# Minibinder interface with a NUDIX domain-containing protein

Target, a NUDIX domain-containing protein: MARNYEVSIEGKLLRIVDEAPRGAAIAGVPVIQLTTVQDLDNVLSELWPLPGIHGAVLFGPLAEKAWDHFRSRYAPVLAAGGAVTDERGRLLAIHRLGRWDLPKGKVDQGESLPAAAVREVREECGLQEVSIERPLCETWHTYTREGTDHLKRTEWFLMRAPGTQRLEAQTSENITRVEWMDGAGVEAMKQDTYPAILTVISAWEEAVHRSRT

Starting minibinder: MTEEMQEVVAIFRETFQNGKGKNMKPLFKFYDILAKLAEAKDAEEVDKLLDEMLEFLKEYFKDHPKYDEVVKKVKKYFEEQKKLVEEEKKKQ

Predicted starting complex, target first:
């Protein structure tokens, strides 16, 4: 099975794959062959800071080893979250730190991924009734906190909730708004969100399309 | 990016990643110039970036057996991009 690793680093998307993608999948970013695992380090230190660079694709048989090397550079964090839809086909979104996001948070010790996803949706959005339909996708992104670089893996679940419940933003987590987004709202949030969240929205749209047919 | 420019990129990967004394900085600079070209707003900016690219090729690639081929393909690509930028300006 071909490997395809994706991670958002400083708002730019890095992909690490077995073989170079063709055509539109390149998306106008540098495509760089992995000839050593350390080529990844050069990309991150020398290519990534360049102002015109918005992402890159690294390819080759070393993809898995490069991904393992990449992960070893970071303190790991496991999180879970939800793409929550209501009976009207709307998506539950949060506004956090000045951008649109989806509800998610760290998995507690001893907690399962599904349980963490439900708990975070309830805590961040004030929902009382929410259920998991199925796993949706996973995303990876980096962040720096108190001088330490972290790599967060977020497991996303497709969830259902009645749209008539009272919503309450968890302000202690810097969430200023919680809203049900219709189609126009989802298109608007795509203009002001993170690359990792765009990946989740795409997976959600595909899942909702399949349900309606 | 055109198929011809993808061939140029492949030549650069082989030259700068697989050569003795491997140094990826020239490949990264090549990509930086191409990224700036994609954002160029007028023909003058395209011409300046072409000059920068030709100077880069002379500095890092002039002794390569495919130097003349690469220069020709790069010039063609920049001229095509210049025409696109000029066409977009006419619509304004």
């Amino acid at each position: 099975m071909a490997r395809n690793y994706e991670v958002s680093i400083e708002g730019k998307l890095l992909r690490i794959v077995d073989e170079a993608p063709r055509g539109a999948a390149i998306a106008g970013v540098p495509v760089i062959q992995l000839t050593t695992v350390q080529d990844l380090d050069n990309v991150l230190s020398e290519l990534w800071p360049l102002p015109g660079i918005h992402g890159a694709v690294l390819f080759g048989p070393l993809a898995e080893k490069a991904w393992d090397h990449f992960r070893s550079r970071y303190a790991p964090v496991l999180a879970a979250g939800g793409a929550v839809t209501d009976e009207r086909g709307r998506l539950l979104a949060i506004h956090r730190l000045g951008r649109w996001d989806l509800p998610k948070g760290k998995v507690d010790q001893g907690e399962s991924l599904p349980a963490a996803a439900v708990r975070e949706v309830r805590e961040e959005c004030g929902l009382q009734e929410v259920s998991i339909e199925r796993p949706l996708c996973e995303t990876w992104h980096t962040y720096t906190r108190e001088g330490t670089d972290h790599l967060k893996r977020t497991e996303w679940f497709l969830m259902r909730a009645p749209g008539t419940q009272r919503l309450e933003a968890q302000t202690s987590e810097n969430i200023t708004r919680v809203e049900w987004m219709d189609g126009a709202g989802v298109e608007a949030m795509k203009q002001d969100t993170y690359p990792a969240i765009l990946t989740v929205i795409s997976a959600w749209e595909e899942a909702v399309h399949r349900s309606r047919t | 990016m055109t198929e011809e420019m993808q061939e140029v990129v492949a030549i650069f990967r082989e030259t700068f990643q697989n050569g003795k004394g491997k140094n990826m900085k020239p490949l990264f600079k090549f990509y930086d110039i191409l990224a700036k070209l994609a954002e160029a707003k007028d023909a003058e900016e395209v011409d300046k970036l072409l000059d920068e690219m030709l100077e880069f090729l002379k500095e890092y690639f002039k002794d390569h057996p495919k130097y003349d081929e690469v220069v020709k393909k790069v010039k063609k690509y920049f001229e095509e991009q210049k025409k696109l930028v000029e066409e977009e300006k006419k619509k304004q």

All structures and all effects on binding described here were computed rather than measured.

## Helix 2 and its neighbours

Here G19A+D32S raised predicted binding. In helix 2 of the binder, Asp32 had rested against target Leu50. Ser32 kept that contact and added a hydrogen bond to the backbone of target Pro51, which binder Lys36 now touched too. A small hydroxyl group probably suited this loop better than a carboxylate, although Ala19, in a binder loop without steady target contact, may have contributed. The variant became the reference, the design on which further mutations were made.

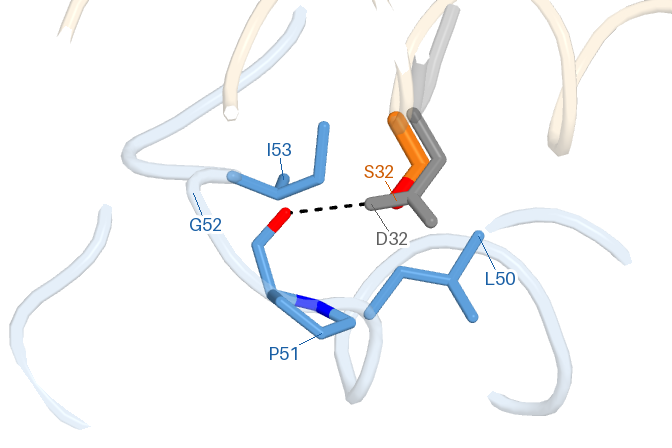
D32S beside target Leu50 and Pro51, with the old side chain gray, the new one orange and target residues blue. Each close-up shows one of several predicted models, with close polar atoms joined by dashes; the text follows the consensus of the predictions, so the two can differ.

Q17S+L27I+A35Q was worth a look, because it severely impaired predicted binding. In the reference, Gln17 of binder helix 1 hydrogen-bonded to the backbone of target Gln33, binder Ala35 lay against target Gly52, and binder Leu27 had no stable partner on the target. The variant could not be placed reliably and was dropped. Serine may have been too short for the hydrogen bond, or glutamine too bulky beside the target loop.

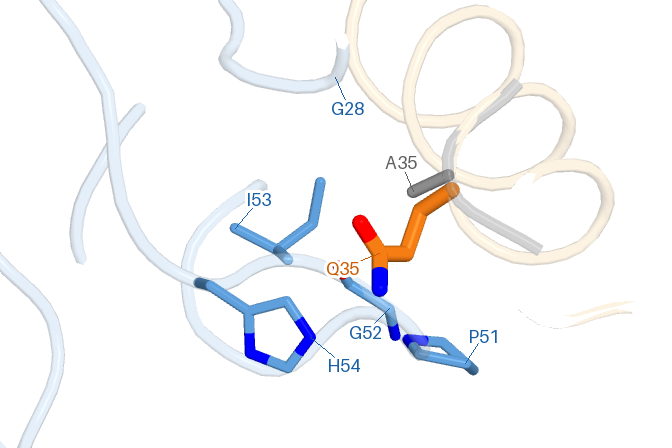
A35Q laid onto the reference pose, near target Pro51, Gly52 and Ile53.

F28L+Y31V greatly weakened predicted binding and was not kept. Binder Phe28 had spanned target Ile32, Asn42, Val43, Glu46 and Leu47, whereas leucine no longer reached Ile32 or Val43. Valine at binder position 31 touched target Pro30 and Leu47 but lacked the tyrosine's hydrogen bond to the backbone of target Val31. The binder shifted, and its Ser32 and Lys25 lost their contacts, suggesting that the smaller pair seated helix 2 poorly.

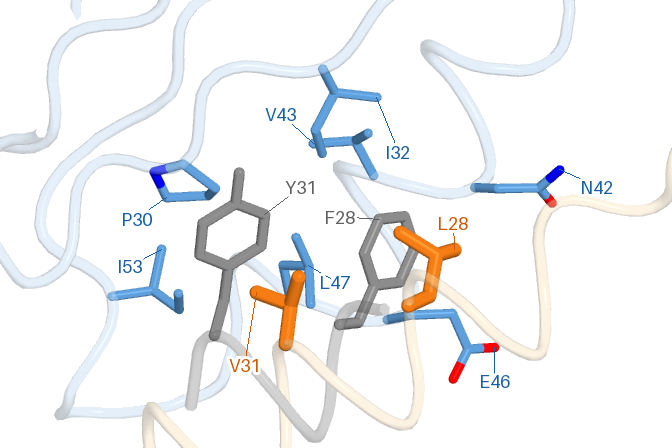
F28L+Y31V facing target Pro30, Ile32, Val43 and Leu47.

For the binder, R13I+F28R+S32L meant far worse predicted binding, and the reference stood. Binder Arg13 had only grazed the target strand from Val31 to Gln33. The other mutations put a charge into the largely nonpolar site of binder Phe28 and removed the hydroxyl that bonded to target Pro51. Either could have been costly, but no dependable pose emerged to show how.

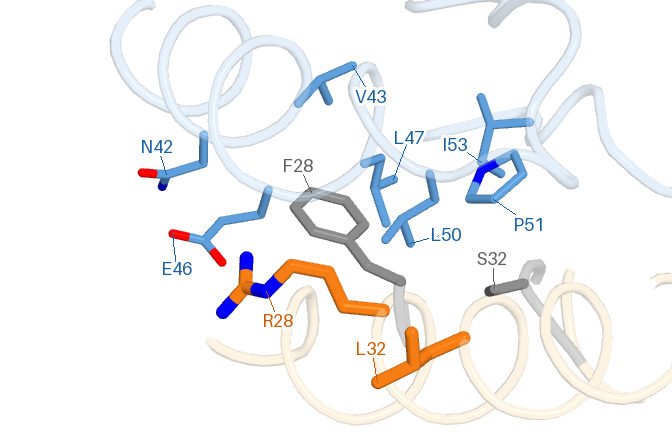
F28R+S32L near target Val43, Glu46, Leu47 and Leu50.

Under T2S+Y31F, predicted binding was essentially unaffected, so the reference was retained. Binder position 2 had no lasting target contact in either form. Binder Phe31 lost the hydrogen bond to target Val31 but stayed on target Pro30 and reached target Ile32. Elsewhere, binder Arg13 settled against target Gln33, and binder Gln17 bonded to target Asp39. The tyrosine hydroxyl thus seemed dispensable with the ring still present, perhaps because the new contacts compensated.

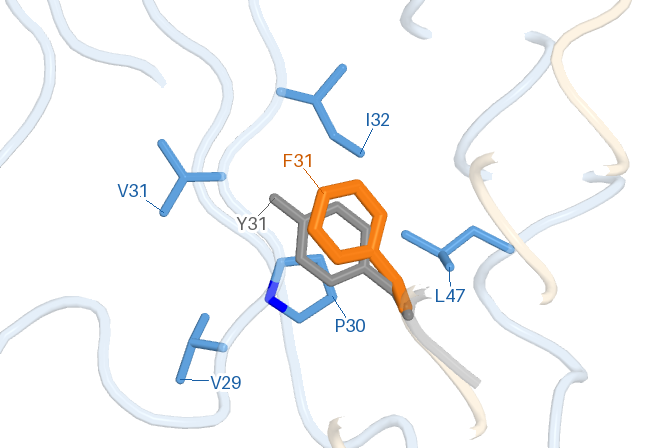
Y31F beside target Pro30, Val31 and Ile32.

## The N-terminal end and the central side chains

Here M1F+F28S+E39V sharply lowered predicted binding, and the variant was discarded without a credible pose. Binder Met1 had merely brushed target Ala27 and Gly28, while binder Glu39 had hydrogen-bonded to target His54. The valine side chain could not make that bond, and serine offered little of the nonpolar surface of binder Phe28. The lost ring was a plausible cause, though its effect was not isolated.

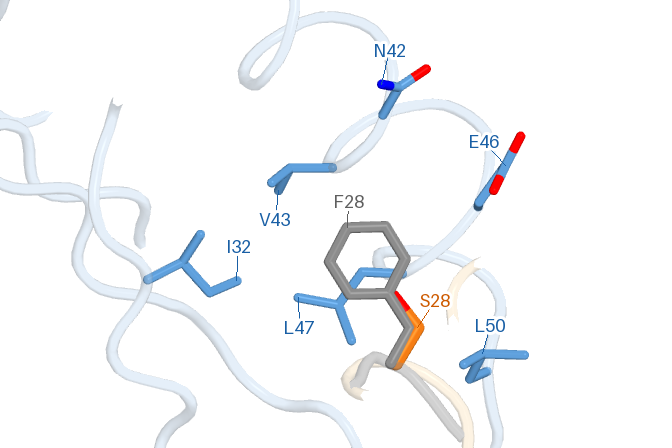
F28S superimposed on the reference pose, facing target Ile32, Val43 and Leu47.

M1Y+F28N+S32I deserved a look, as it greatly impaired modelled binding. Besides changing the peripheral Met1, it replaced binder Phe28 with a small polar amide and removed the hydrogen bond from binder Ser32 to target Pro51. Asparagine was probably a poor partner for target Val43 and Leu47, but the variant's placement was too uncertain to confirm this. The reference stayed.

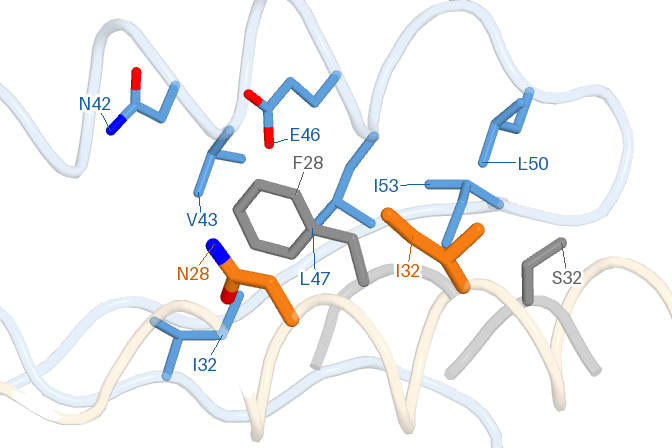
F28N+S32I near target Val43, Leu47, Leu50 and Ile53.

R13D+Y31F+S32K weakened predicted binding severely, gave no trustworthy pose and was set aside. Because Y31F had been tolerated alongside T2S, the other mutations were the likelier causes. Aspartate reversed the charge of binder Arg13 beside the target strand, and lysine put a long, charged side chain where binder Ser32 had fitted against target Leu50 and Pro51.

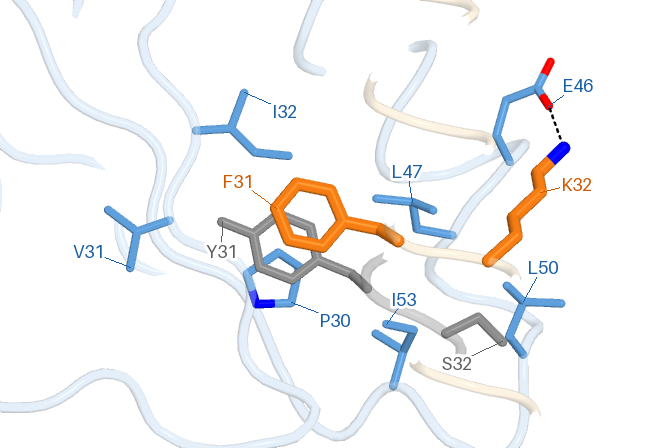
Y31F+S32K with target Pro30, Val31, Leu47 and Leu50.

On the binder, Q6Y+L27V made predicted binding much worse and was not carried forward. Binder Gln6 had skimmed target Ala24, and Tyr6 touched target Ala27 and Gly28 just as lightly. Binder Val27 reached target Ile32, which Leu27 had not done steadily. The binder moved, gaining contacts through its Tyr31, Ala35 and Glu39, but its Lys25 left target Glu46 and its Ser32 left target Leu50 and Pro51. The new packing apparently did not make up for the old.

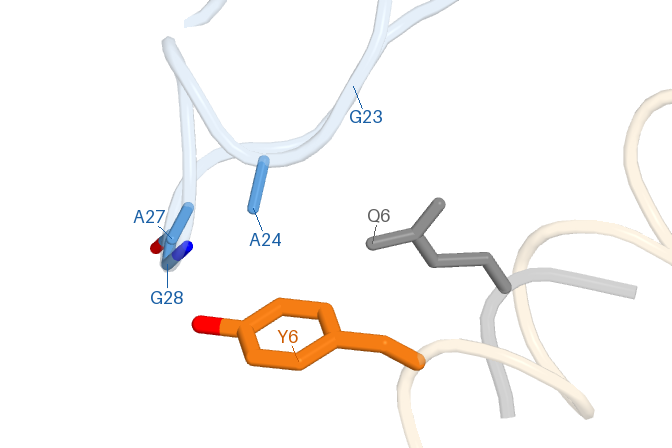
Q6Y near target Ala24, Ala27 and Gly28.

## Facing the target strand

Under L27P+F28Y+Y31F, predicted binding was far worse, leaving the reference unchanged. Proline lacks a backbone amide hydrogen and may have distorted binder helix 2. Binder Tyr28 also brought a hydroxyl to the site around target Val43 and Leu47, while binder Phe31 gave up the bond to target Val31. With no reliable pose, these explanations remained tentative.

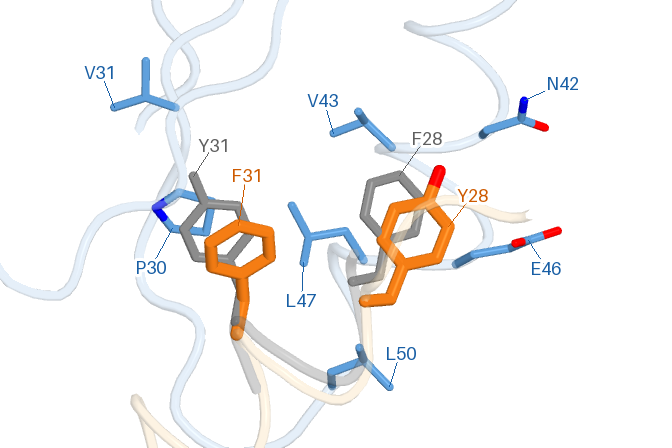
F28Y+Y31F laid onto the reference pose, near target Pro30, Val31, Val43 and Leu47.

Here R13F+M24T+Y31I lowered predicted binding steeply and was rejected. Binder Phe13 packed against target Ile32, which arginine had only grazed. Binder Thr24 traded the methionine's contact with target Asp39 for a hydrogen bond to target Glu46, and binder Gln17 bonded to that aspartate. However, binder Ile31 kept target Pro30 without the bond to target Val31, and binder Phe28 lost target Ile32. Removing the ring at position 31 may have outweighed the gains.

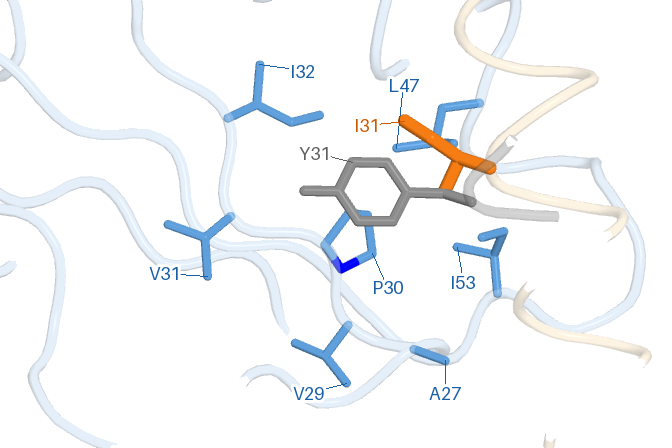
Y31I facing target Pro30, Val31 and Ile32.

R13K+Q17S+A35R merited a look, because it strongly impaired computed binding. Lysine preserved the charge at binder position 13, but serine shortened the side chain that had bonded to target Gln33, and arginine replaced the small alanine beside target Gly52. As in the earlier variant pairing Q17S with a long polar residue at position 35, no convincing pose was found, so the two effects could not be separated. The reference held.

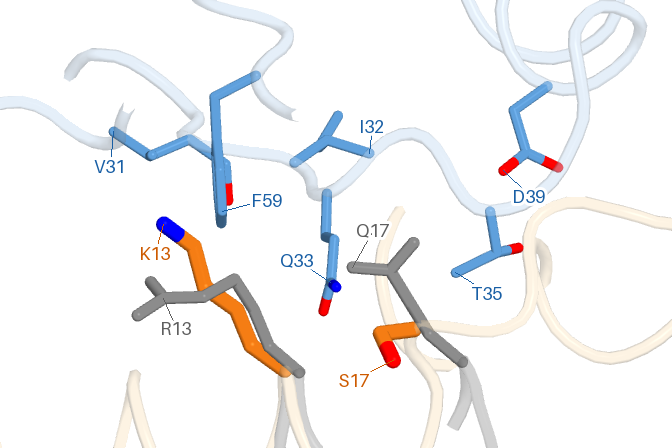
R13K+Q17S overlaid on the reference pose, near target Val31, Gln33 and Phe59.

## Helix 3 and the seating of helix 2

E55D+F56L+Y60N improved predicted binding, and the variant became the reference. All three positions lay in binder helix 3 and had no steady contact with the target before or after, so contacts did not explain the gain. An indirect effect through the packing of the binder's own helices was possible.

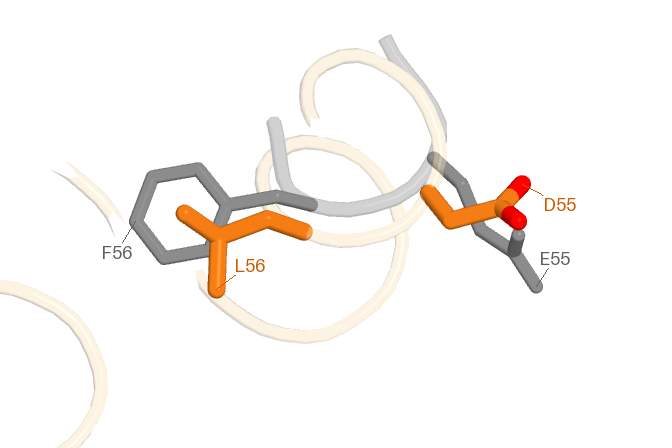
E55D+F56L in the binder, with no target residue close enough to be drawn.

For the binder, F12I+G21S+F28I meant better predicted binding, and the variant took over as the reference. Binder positions 12 and 21 still lacked stable target contacts. Binder Ile28 gave up target Ile32 but retained target Asn42, Val43, Glu46 and Leu47, so an aromatic ring was not essential in this setting. Leucine had fared badly at this position, but in company with Y31V.

The pose shifted, bringing binder Arg13 onto target Val31, binder Gln17 onto target Phe59, and the backbone of binder Lys22 into a hydrogen bond with target Thr35. Binder Gln17 lost its bond to target Gln33, and binder Ser32 left target Leu50 and Pro51. The gain may have come from this reseating as a whole, and no single mutation could be credited.

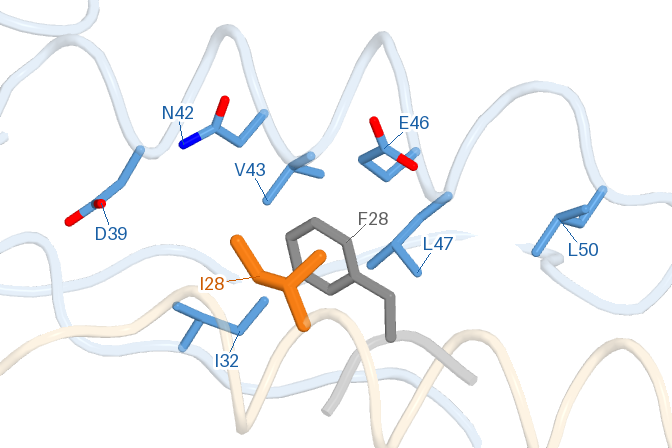
F28I facing target Asn42, Val43, Glu46 and Leu47.

## From the binder loop along helix 2

Under K22T+Y31Q, predicted binding was much worse, and the reference was kept. Binder Thr22 preserved the backbone hydrogen bond to target Thr35 but not the lysine's packing against it. Binder Tyr31 by now lay against target Pro30, Ile32 and Leu47 while bonding to target Val31, and glutamine retained only Pro30. Binder Ala35 also lost target Leu50. A flexible amide seemed a poor substitute for a ring on this nonpolar patch.

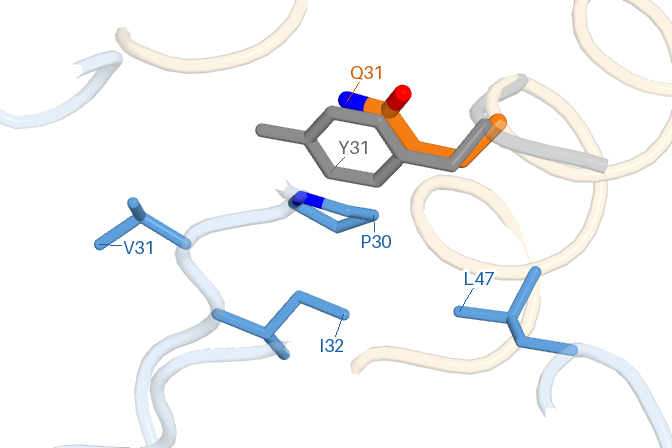
Y31Q beside target Pro30, Val31, Ile32 and Leu47.

Here K22L+P26Q+A35I lowered predicted binding and was not adopted. Binder Ile35 added target Pro30 to the alanine's contacts with target Leu50, Gly52 and Ile53, and binder Met1 reached target Ala25 and Ala27. Binder position 26 remained without a steady partner. Against these gains, binder positions 22 and 24 lost target Thr35, binder Gln17 lost target Phe59, and binder Ile28 lost target Val43. Added bulk at one end of helix 2 may have loosened the other, or the lysine itself may have been missed.

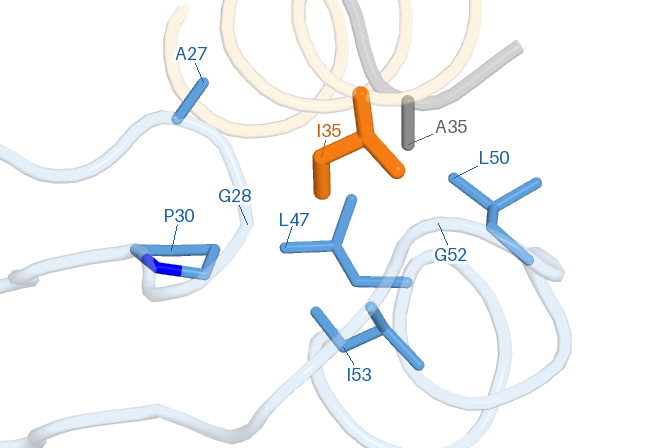
A35I near target Pro30, Leu50, Gly52 and Ile53.

K22L+L27K+I28F was worth a look, because it badly impaired predicted binding. Binder Leu27 rested on target Ile32 in the reference, so lysine introduced a charge at a nonpolar contact. The variant also removed binder Lys22 from beside target Thr35 and restored binder Phe28, which had served earlier designs but might not have suited the shifted pose. It could not be positioned with confidence and was dropped.

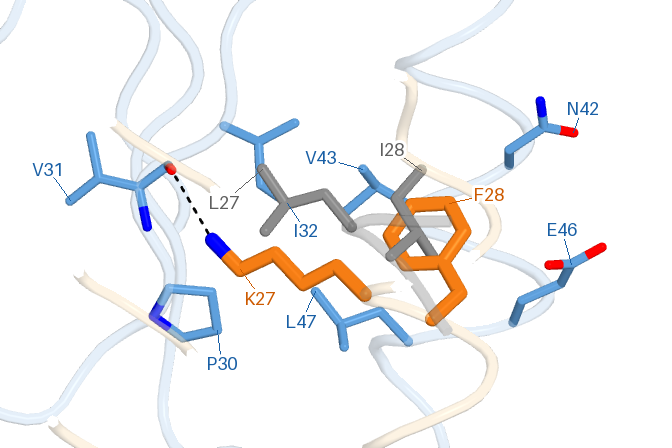
L27K+I28F near target Ile32, Val43 and Leu47.

Y31L+K36L greatly weakened predicted binding, gave no well-defined pose and was not retained. Binder Lys36 had leaned on target Leu50. Leucine at binder position 31 was nonpolar, but offered neither the flat ring that had covered target Pro30, Ile32 and Leu47 nor the hydroxyl for target Val31. This was consistent with a need for an aromatic residue, although K36L may have shared the blame.

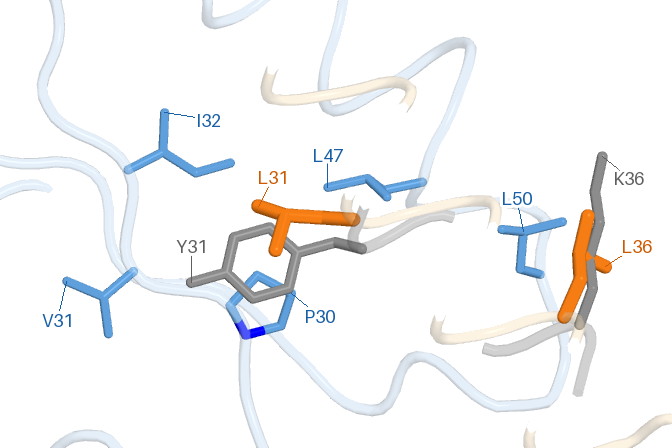
Y31L+K36L with target Pro30, Ile32, Leu47 and Leu50.

## The whole interface

The best design combined G19A+D32S, E55D+F56L+Y60N and F12I+G21S+F28I. Its predicted binding was far better than that of the starting minibinder, and its interface was modelled with confidence.

Final minibinder: MTEEMQEVVAIIRETFQNAKSKNMKPLIKFYSILAKLAEAKDAEEVDKLLDEMLDLLKENFKDHPKYDEVVKKVKKYFEEQKKLVEEEKKKQ

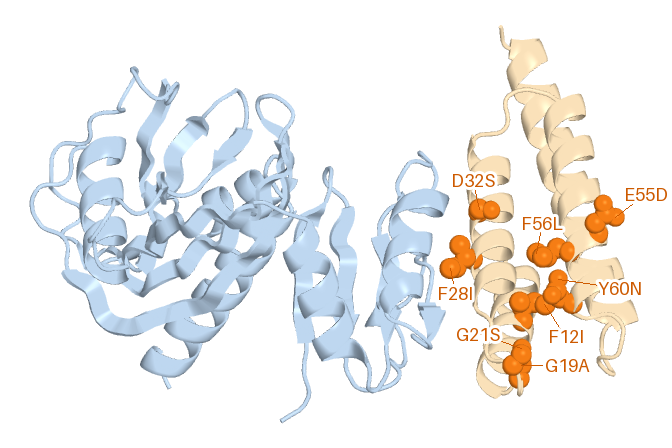
The final complex, with the target pale blue, the binder pale orange and side chains that differ from the start as orange spheres.

The predictions favored a largely nonpolar face on binder helix 2, laid across target Pro30, Ile32, Val43, Leu47 and Leu50. Binder position 31 did best with an aromatic ring, tyrosine or, in an earlier reference, phenylalanine. Position 28 suited a bulky hydrophobe, isoleucine or phenylalanine depending on its surroundings, with leucine beside it at 27. Binder Ala35 fitted the target loop from Leu50 to Ile53, supported by binder Lys36 and Glu39, and a small serine was accepted at 32, although its hydrogen bond did not persist. At the other end, binder Lys22 and Met24 held target Thr35, while binder Arg13 and Gln17 lay on target Val31 and Phe59.

The predictions disfavored variants with a nonaromatic residue at binder position 31, a polar or charged one at 28, proline or lysine at 27, larger side chains at 32 or 35, serine at 17, or a replacement for Lys22. Because every variant combined mutations, these preferences were inferred from patterns rather than isolated effects.